The binder covers a surface of the ribosome-associated translation inhibitor RaiA, from an Eisenbacteria bacterium, made up of a strand edge, a helix rich in basic residues and a long, mostly looped segment. Structures and binding effects alike are computed, and however reasonable they look, none has been measured.

Target sequence: MEITISSRKFKLDPELRDHAEKRISKFTRYLEPIQEAHLVLAQEKYRQIAEISIRAAGMDLVSREQTTDMASSIDRVCDRVERQIKKVAARMKTRKSATKTIPAGSLVAEDDLHDLEVEEEFAPVVVRTNRYVKELLTVEDAINHLRDRDWDFLMFQNSRSGKVAVVYHRDDGNFGLVEPE

Starting minibinder, 65 residues: SERVTARPVSKKYAREYLREELKRIKEYQERNPDIEVLVGIEVEPDEDDPRTYLVMIFLEFRPRQ

Backbone model:
């Protein structure tokens, strides 16, 4: 297995490089043979980004994580790849009995997803979330909480109105507020 | 031979991603008429991010004749 670690616009601590190499080298416990493993590290203002791509015989995997700490981002992306390897390996064992295949030559763009029986996978699902804060906040405080959590929206109780409100990111870079009258 | 690609893709873009990948696979089949390509797709929620699908594309390559 060839392991490549790249860092964009910063110098990676040698101890952290060694840690990453040790974590990646252990992927062969779940997947053999692995031909190449590439870890790409990047720093953006508040985000430490780690992306792994794996090329193995019969399998290509890509995963990405980001946190405020590079060591944490490396550990999280390695954990994620290990889970993906296990999941894909399990699906390869059951695929013959469950996964419908069609000849690529018969693909027609309008019907491809239906013919491959994936349309039900795109049906809406209700997912419960904890993207709220129980504290009484001003709108300004709620915006800061939203920024710090990298969420699309935040539900809170507005200290000035006493009402439950939602603050969210707008497409134009400003913030929106939803509050009942 | 068999090949699997697995990638987390946001739920918002998963249909577009799949349609683009299926187009590339069809074009590969057209360029390689001596090979039959079989395609399977499995999509499931990503365990690590509920706004993301884990998209798996299964390819099987068989020689013609």
């Amino acid at each position: 297995m060839e392991i490549t670690i790249s860092s964009r616009k910063f110098k990676l601590d040698p101890e952290l490089r060694d840690h990453a190499e040790k974590r990646i080298s252990k992927f062969t416990r779940y997947l053999e043979p692995i031909q190449e493993a590439h870890l790409v590290l990047a720093q953006e203002k508040y985000r430490q980004i780690a992306e792994i791509s794996i090329r193995a015989a019969g399998m290509d995997l890509v995963s990405r994580e980001q946190t405020t700490d590079m060591a944490s981002s490396i550990d999280r992306v390695c954990d994620r790849v290990e889970r993906q390897i296990k999941k894909v390996a399990a699906r390869m064992k059951t695929r013959k009995s469950a996964t419908k295949t069609i000849p690529a030559g018969s693909l027609v763009a309008e019907d491809d997803l239906h013919d491959l029986e994936v349309e039900e996978e795109f049906a809406p699902v209700v997912v419960r979330t904890n993207r709220y804060v129980k504290e009484l906040l001003t709108v300004e405080d709620a915006i800061n909480h939203l920024r710090d959590r990298d969420w699309d929206f935040l539900m809170f109780q507005n200290s000035r109105s006493g009402k439950v409100a939602v603050v969210y990111h707008r497409d134009d870079g400003n913030f929106g507020l939803v509050e009942p009258e | 031979s068999e090949r699997v690609t697995a990638r987390p893709v946001s739920k918002k873009y998963a249909r577009e991603y799949l349609r683009e990948e299926l187009k590339r696979i069809k074009e590969y089949q057209e360029r390689n008429p001596d090979i039959e390509v079989l395609v399977g797709i499995e999509v499931e929620p990503d365990e690590d991010d509920p706004r993301t699908y884990l998209v798996m594309i299964f390819l099987e390559f068989r020689p013609r004749q």

The binder's first strand pairs with the target backbone at G58, D60 and V62, and its second strand does so at I102 and A104. Its third strand and an acidic loop face the target helix from R80 to R95, while its own helix lies against target residues from L107 to F122. Each edit is made on, and compared with, the best design so far, called the working design.

## Design 1: D46Y

In the D46Y variant, predicted recognition of the target is better. The aspartate in this binder loop forms a salt bridge with target R80. Tyrosine instead lies against R80, hydrogen-bonds to it and reaches the backbone of target R64 with another hydrogen bond. Nearby, binder E47 trades its salt bridge with target K87 for bridges with R80 and R83. Spanning the target's helix and strand may explain the gain, and D46Y is carried forward.

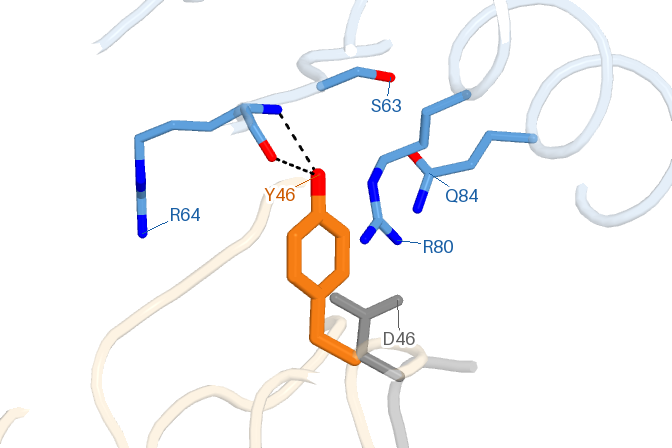
D46Y is shown with the old side chain in gray, the new one in orange, and target S63, R64, R80 and Q84 in blue. Here and below, any dashes link polar atoms that lie close in one sampled model; some don't hold up in repeat predictions, and the text doesn't count them.

## Design 2: E16K

For E16K, the affinity prediction is essentially flat. Neither glutamate nor lysine at this binder helix position keeps a steady contact with the target, which probably explains why reversing the charge matters so little. The working design retains E16.

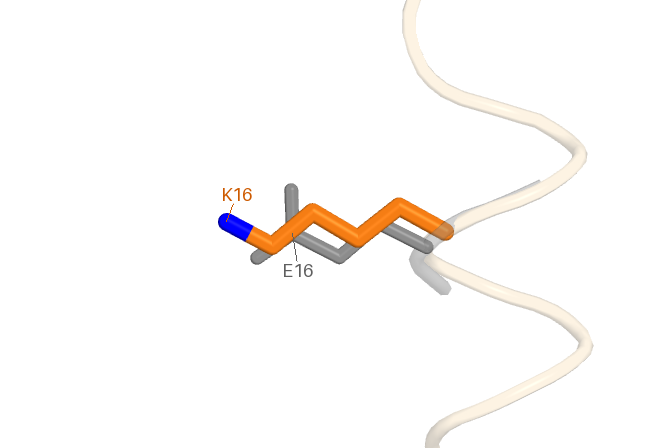
E16K is shown with no target residue near enough to be drawn.

## Design 3: E47W

Carrying E47W, the binder is expected to attach much less firmly. The loop glutamate forms salt bridges with target R80 and R83. Tryptophan rests against both arginines but cannot balance their charge, suggesting that charge pairing is worth more here than a broad ring. The edit is dropped.

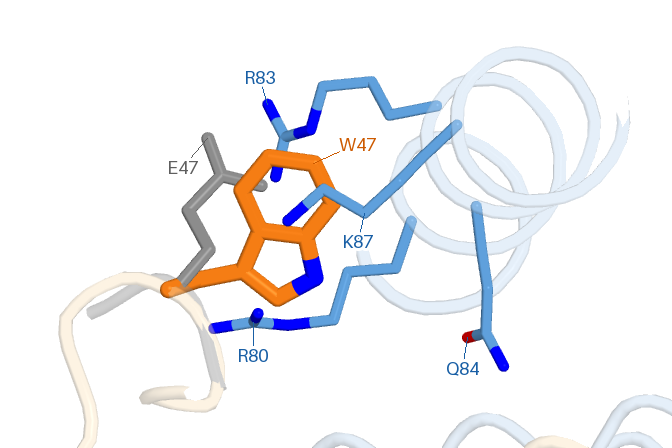
E47W is shown beside target R80, R83, Q84 and K87.

## Design 4: L22K

With L22K, predicted affinity falls sharply. Leucine on the binder helix contacts target L107, D112 and L116, whereas the lysine variant cannot be placed reliably on the target. Its contacts are therefore unknown, though a charge between two target leucines is plausibly costly. L22 stays.

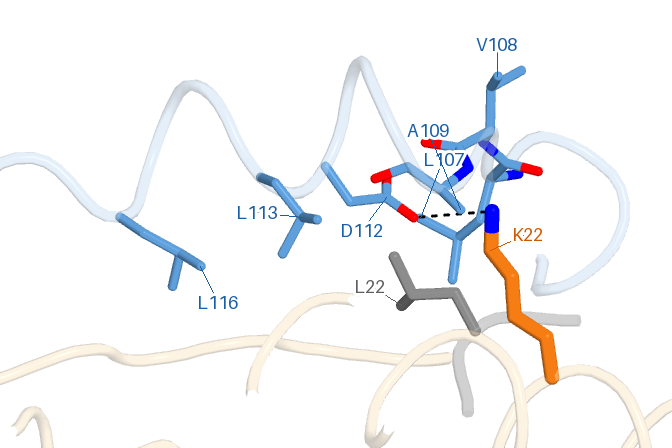
L22K is shown among target residues including L107, D112, L113 and L116.

## Design 5: V39M

V39M is a step back from the working design in modelled binding. Both residues hydrogen-bond from the backbone of the binder's second strand to that of target I102. Elsewhere, binder A14 and L18 lose contact with target F122, and binder R15 loses its salt bridge to target E119. The longer side chain may disturb how the binder helix sits, and the edit is not kept.

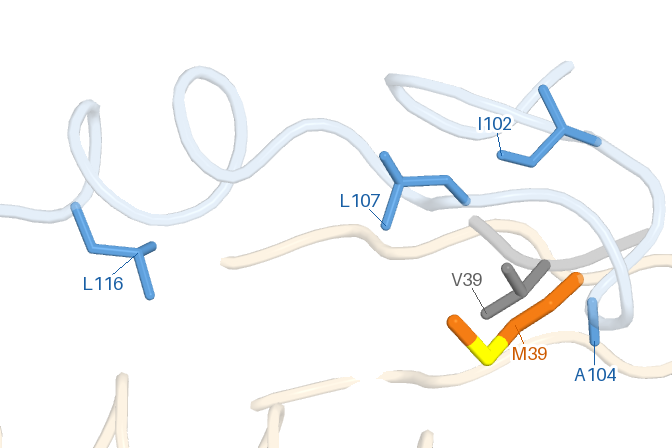
V39M is shown with target I102, A104, L107 and L116.

## Design 6: A6Y

In the A6Y variant, computed recognition is far poorer. Alanine sits in the binder's first strand, where its backbone bonds to target D60 and V62. Tyrosine yields no dependable bound arrangement, possibly because the paired strands leave too little room for a large ring. A6 is retained.

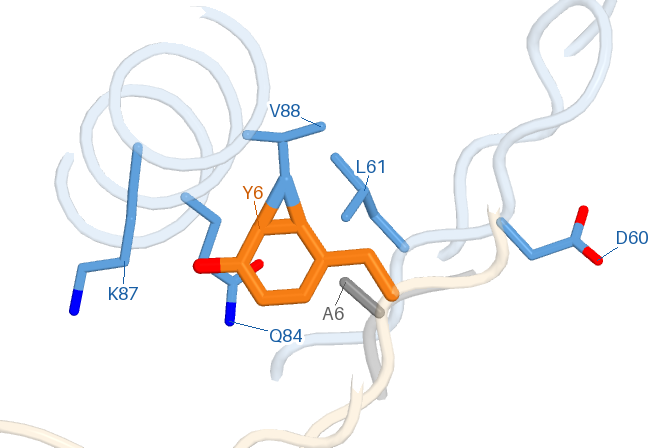
A6Y is shown near target D60, L61, Q84, K87 and V88.

## Design 7: R3E

For R3E, the affinity prediction is steeply down. Arginine in the binder's first strand lies against target G58 and forms a salt bridge with target D60. Glutamate only grazes G58 and is probably repelled by D60. Binder E2 and E60 also lose their salt bridges to target R95. The working design keeps R3.

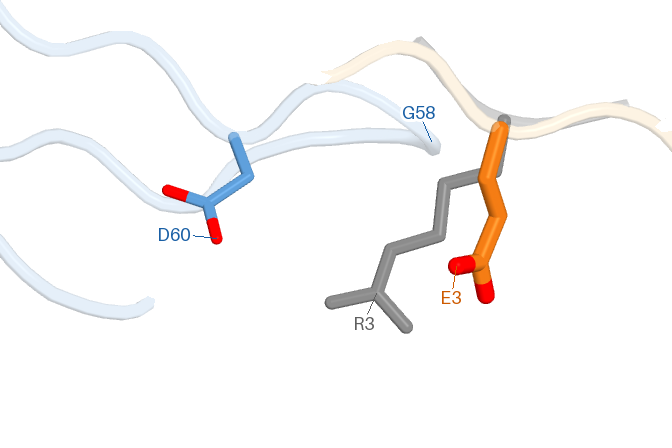
R3E is shown next to target G58 and D60.

## Design 8: L18F

Carrying L18F, the binder is predicted to hold the target less firmly. Leucine on the binder helix contacts target F122, but phenylalanine meets target L116 instead, and the binder shifts. Binder A14 and R15 also lose target F122, and R15 its bridge to target E119. The ring seems to fit poorly in the leucine's space, and the edit is set aside.

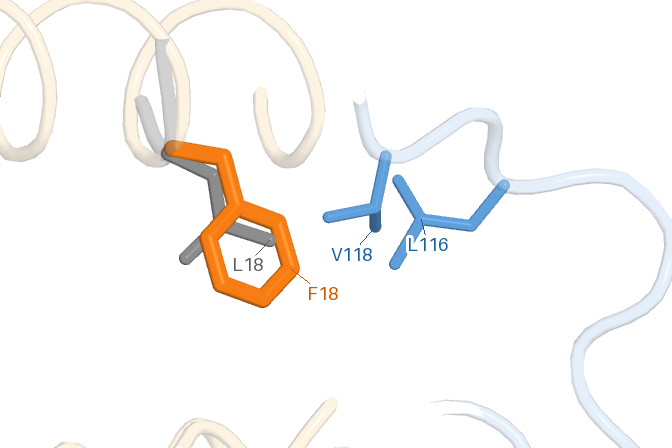
L18F is shown with target L116 and V118, the old binder overlaid on the new pose.

## Design 9: L54F

With L54F, affinity is expected to rise greatly. In the working design, this leucine in the binder's third strand only brushes target Q84 and K87. Phenylalanine fits against L61 on the target strand and Q84 and V88 on the target helix, apparently filling space that leucine leaves open. Binder E42 gains a salt bridge to target R95, while binder E2 and R15 lose theirs to target R95 and E119, respectively. L54F joins D46Y in the working design.

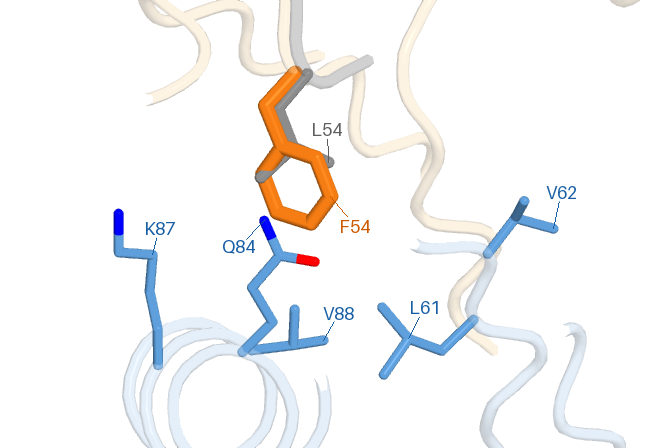
L54F is shown among target L61, V62, Q84, K87 and V88.

## Design 10: F54Q

F54Q is a large regression from the working design in predicted binding. Glutamine hydrogen-bonds to target S63, Q84 and the V62 backbone, but gives up the ring's contacts with target L61 and V88. Binder V4 and R7 lose packing as well. The results for leucine, phenylalanine and glutamine together suggest that this site rewards nonpolar bulk, which the added hydrogen bonds do not replace. F54 stays.

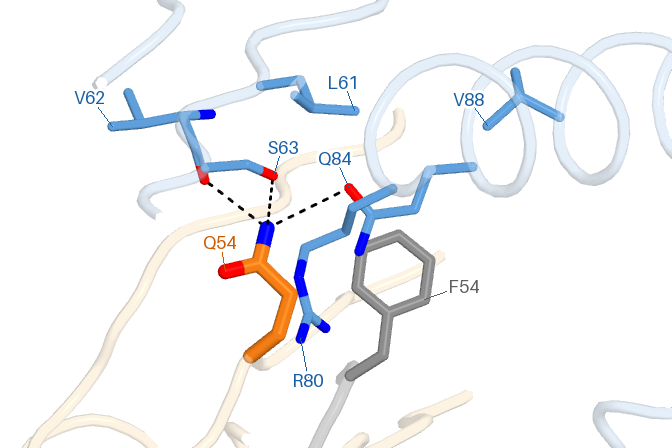
F54Q is shown with target residues including L61, V62, S63, Q84 and V88.

## Design 11: R19K

In the R19K variant, modelled recognition is about the same. Arginine on the binder helix makes only glancing contact with target E110 and L113, while lysine settles against E110 and forms a salt bridge. The new bridge brings no evident benefit, and the contacts do not show why. The edit is not adopted.

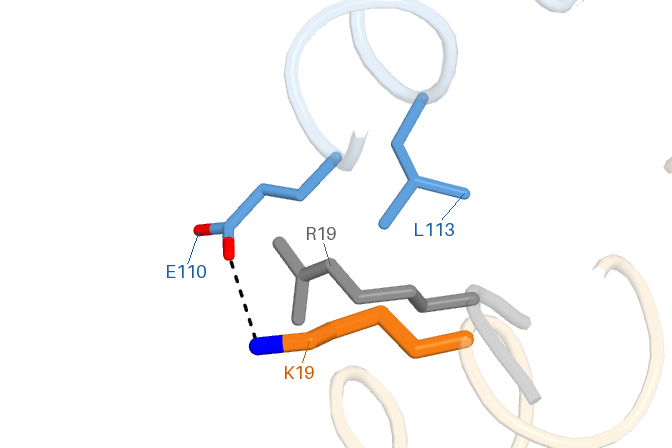
R19K is shown beside target E110 and L113.

## Design 12: R7L

For R7L, computed affinity is markedly down. Arginine in the binder's first strand rests on target V62, and with leucine the binder's placement becomes uncertain. The contacts do not explain this, since leucine could in principle also pack against valine. R7 is retained.

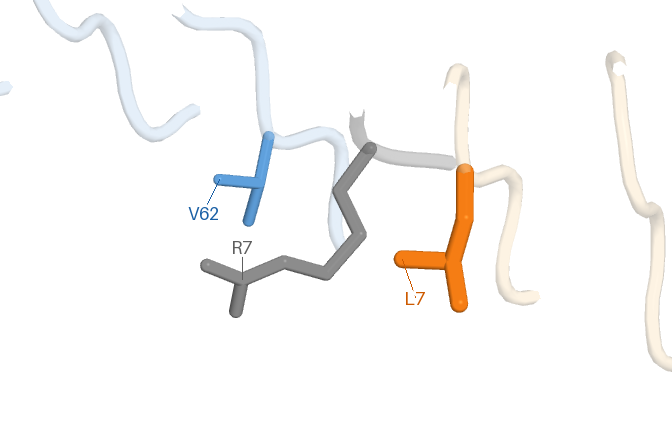
R7L is shown next to target V62.

## Design 13: F58Y

Carrying F58Y, the binder is expected to attach far more weakly. Phenylalanine in its third strand lies against target R91, M92 and R95. Tyrosine adds only a hydroxyl, yet no reliable complex emerges. That group may be crowded or lack a hydrogen-bond partner. The working design keeps F58.

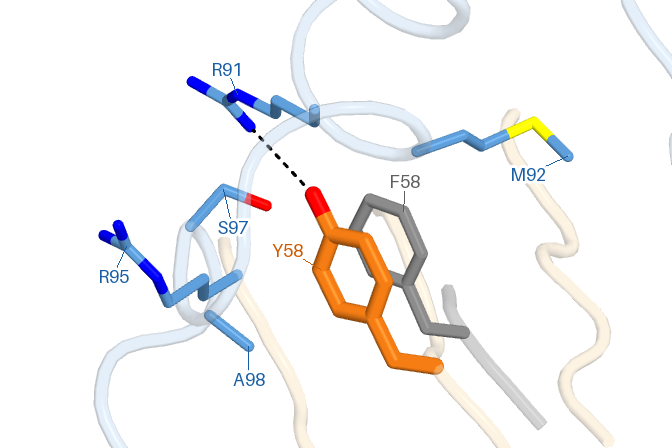
F58Y is shown with target R91, M92, R95, S97 and A98.

## Design 14: G40T

With G40T, affinity is predicted to decrease. Glycine in the binder's second strand lightly touches target R95, K100 and T101. Threonine gains contact with target T99, but binder E42 loses its bridge to target R95, binder Y53 its hydrogen bond to target E121, and binder F54 its contact with target L61. The added side chain may nudge the surfaces out of alignment, and G40 stays.

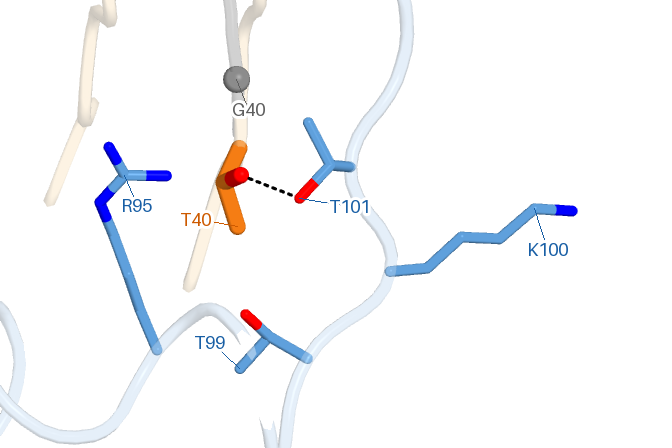
G40T is shown near target R95, T99, K100 and T101.

## Design 15: L22I

L22I brings no real change from the working design in predicted binding. Leucine here contacts target L113 and L116, whereas isoleucine meets target L107. Binder V39 also gains contact with L107, and binder Y53 loses its bond to the target E121 backbone. Alongside L22K, this suggests that nonpolar character matters more than exact shape. The edit is not carried forward.

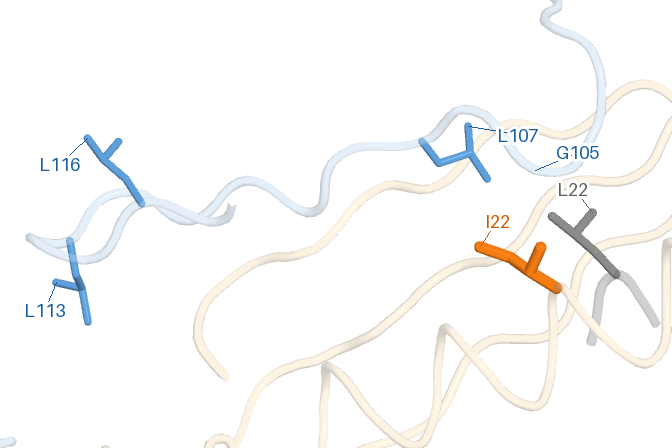
L22I is shown with target G105, L107, L113 and L116.

## What the target asks of a binder

The best design overall carries D46Y and L54F, and is predicted to bind far better than the starting design, with a confidently modelled interface.

Final sequence: SERVTARPVSKKYAREYLREELKRIKEYQERNPDIEVLVGIEVEPYEDDPRTYFVMIFLEFRPRQ

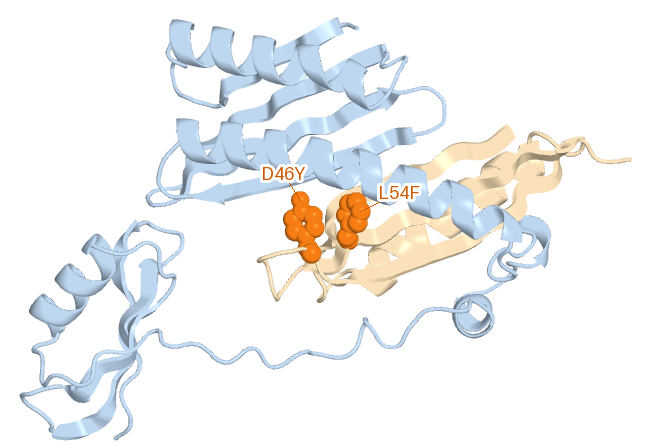
The whole final complex is shown with the target in pale blue, the binder in pale orange, and the side chains changed by D46Y and L54F as orange spheres.

The predictions favor a binder that pairs backbones with the target in two places: binder V4 and A6 with target G58, D60 and V62, and binder V37 and V39 with target A104 and I102. Aromatic side chains build on that frame. Phenylalanine suits binder position 54, against target L61, Q84 and V88, and position 58, against target R91, M92 and R95. Tyrosine suits position 46, where it links target R80 to the R64 backbone.

Complementary charges surround these contacts, with binder R3 facing target D60 and binder E42, E44 and E47 facing the basic helix. On the binder helix, the predictions favor leucine at 18 and either leucine or isoleucine at 22, while positions 16 and 19 tolerate lysine.

They argue against bulkier replacements for binder A6, L18, V39 and G40, though only one was tried at each. They also disfavor putting a charge at 22 or a polar group at 54 or 58, and giving up the arginines at 3 and 7 or the glutamate at 47.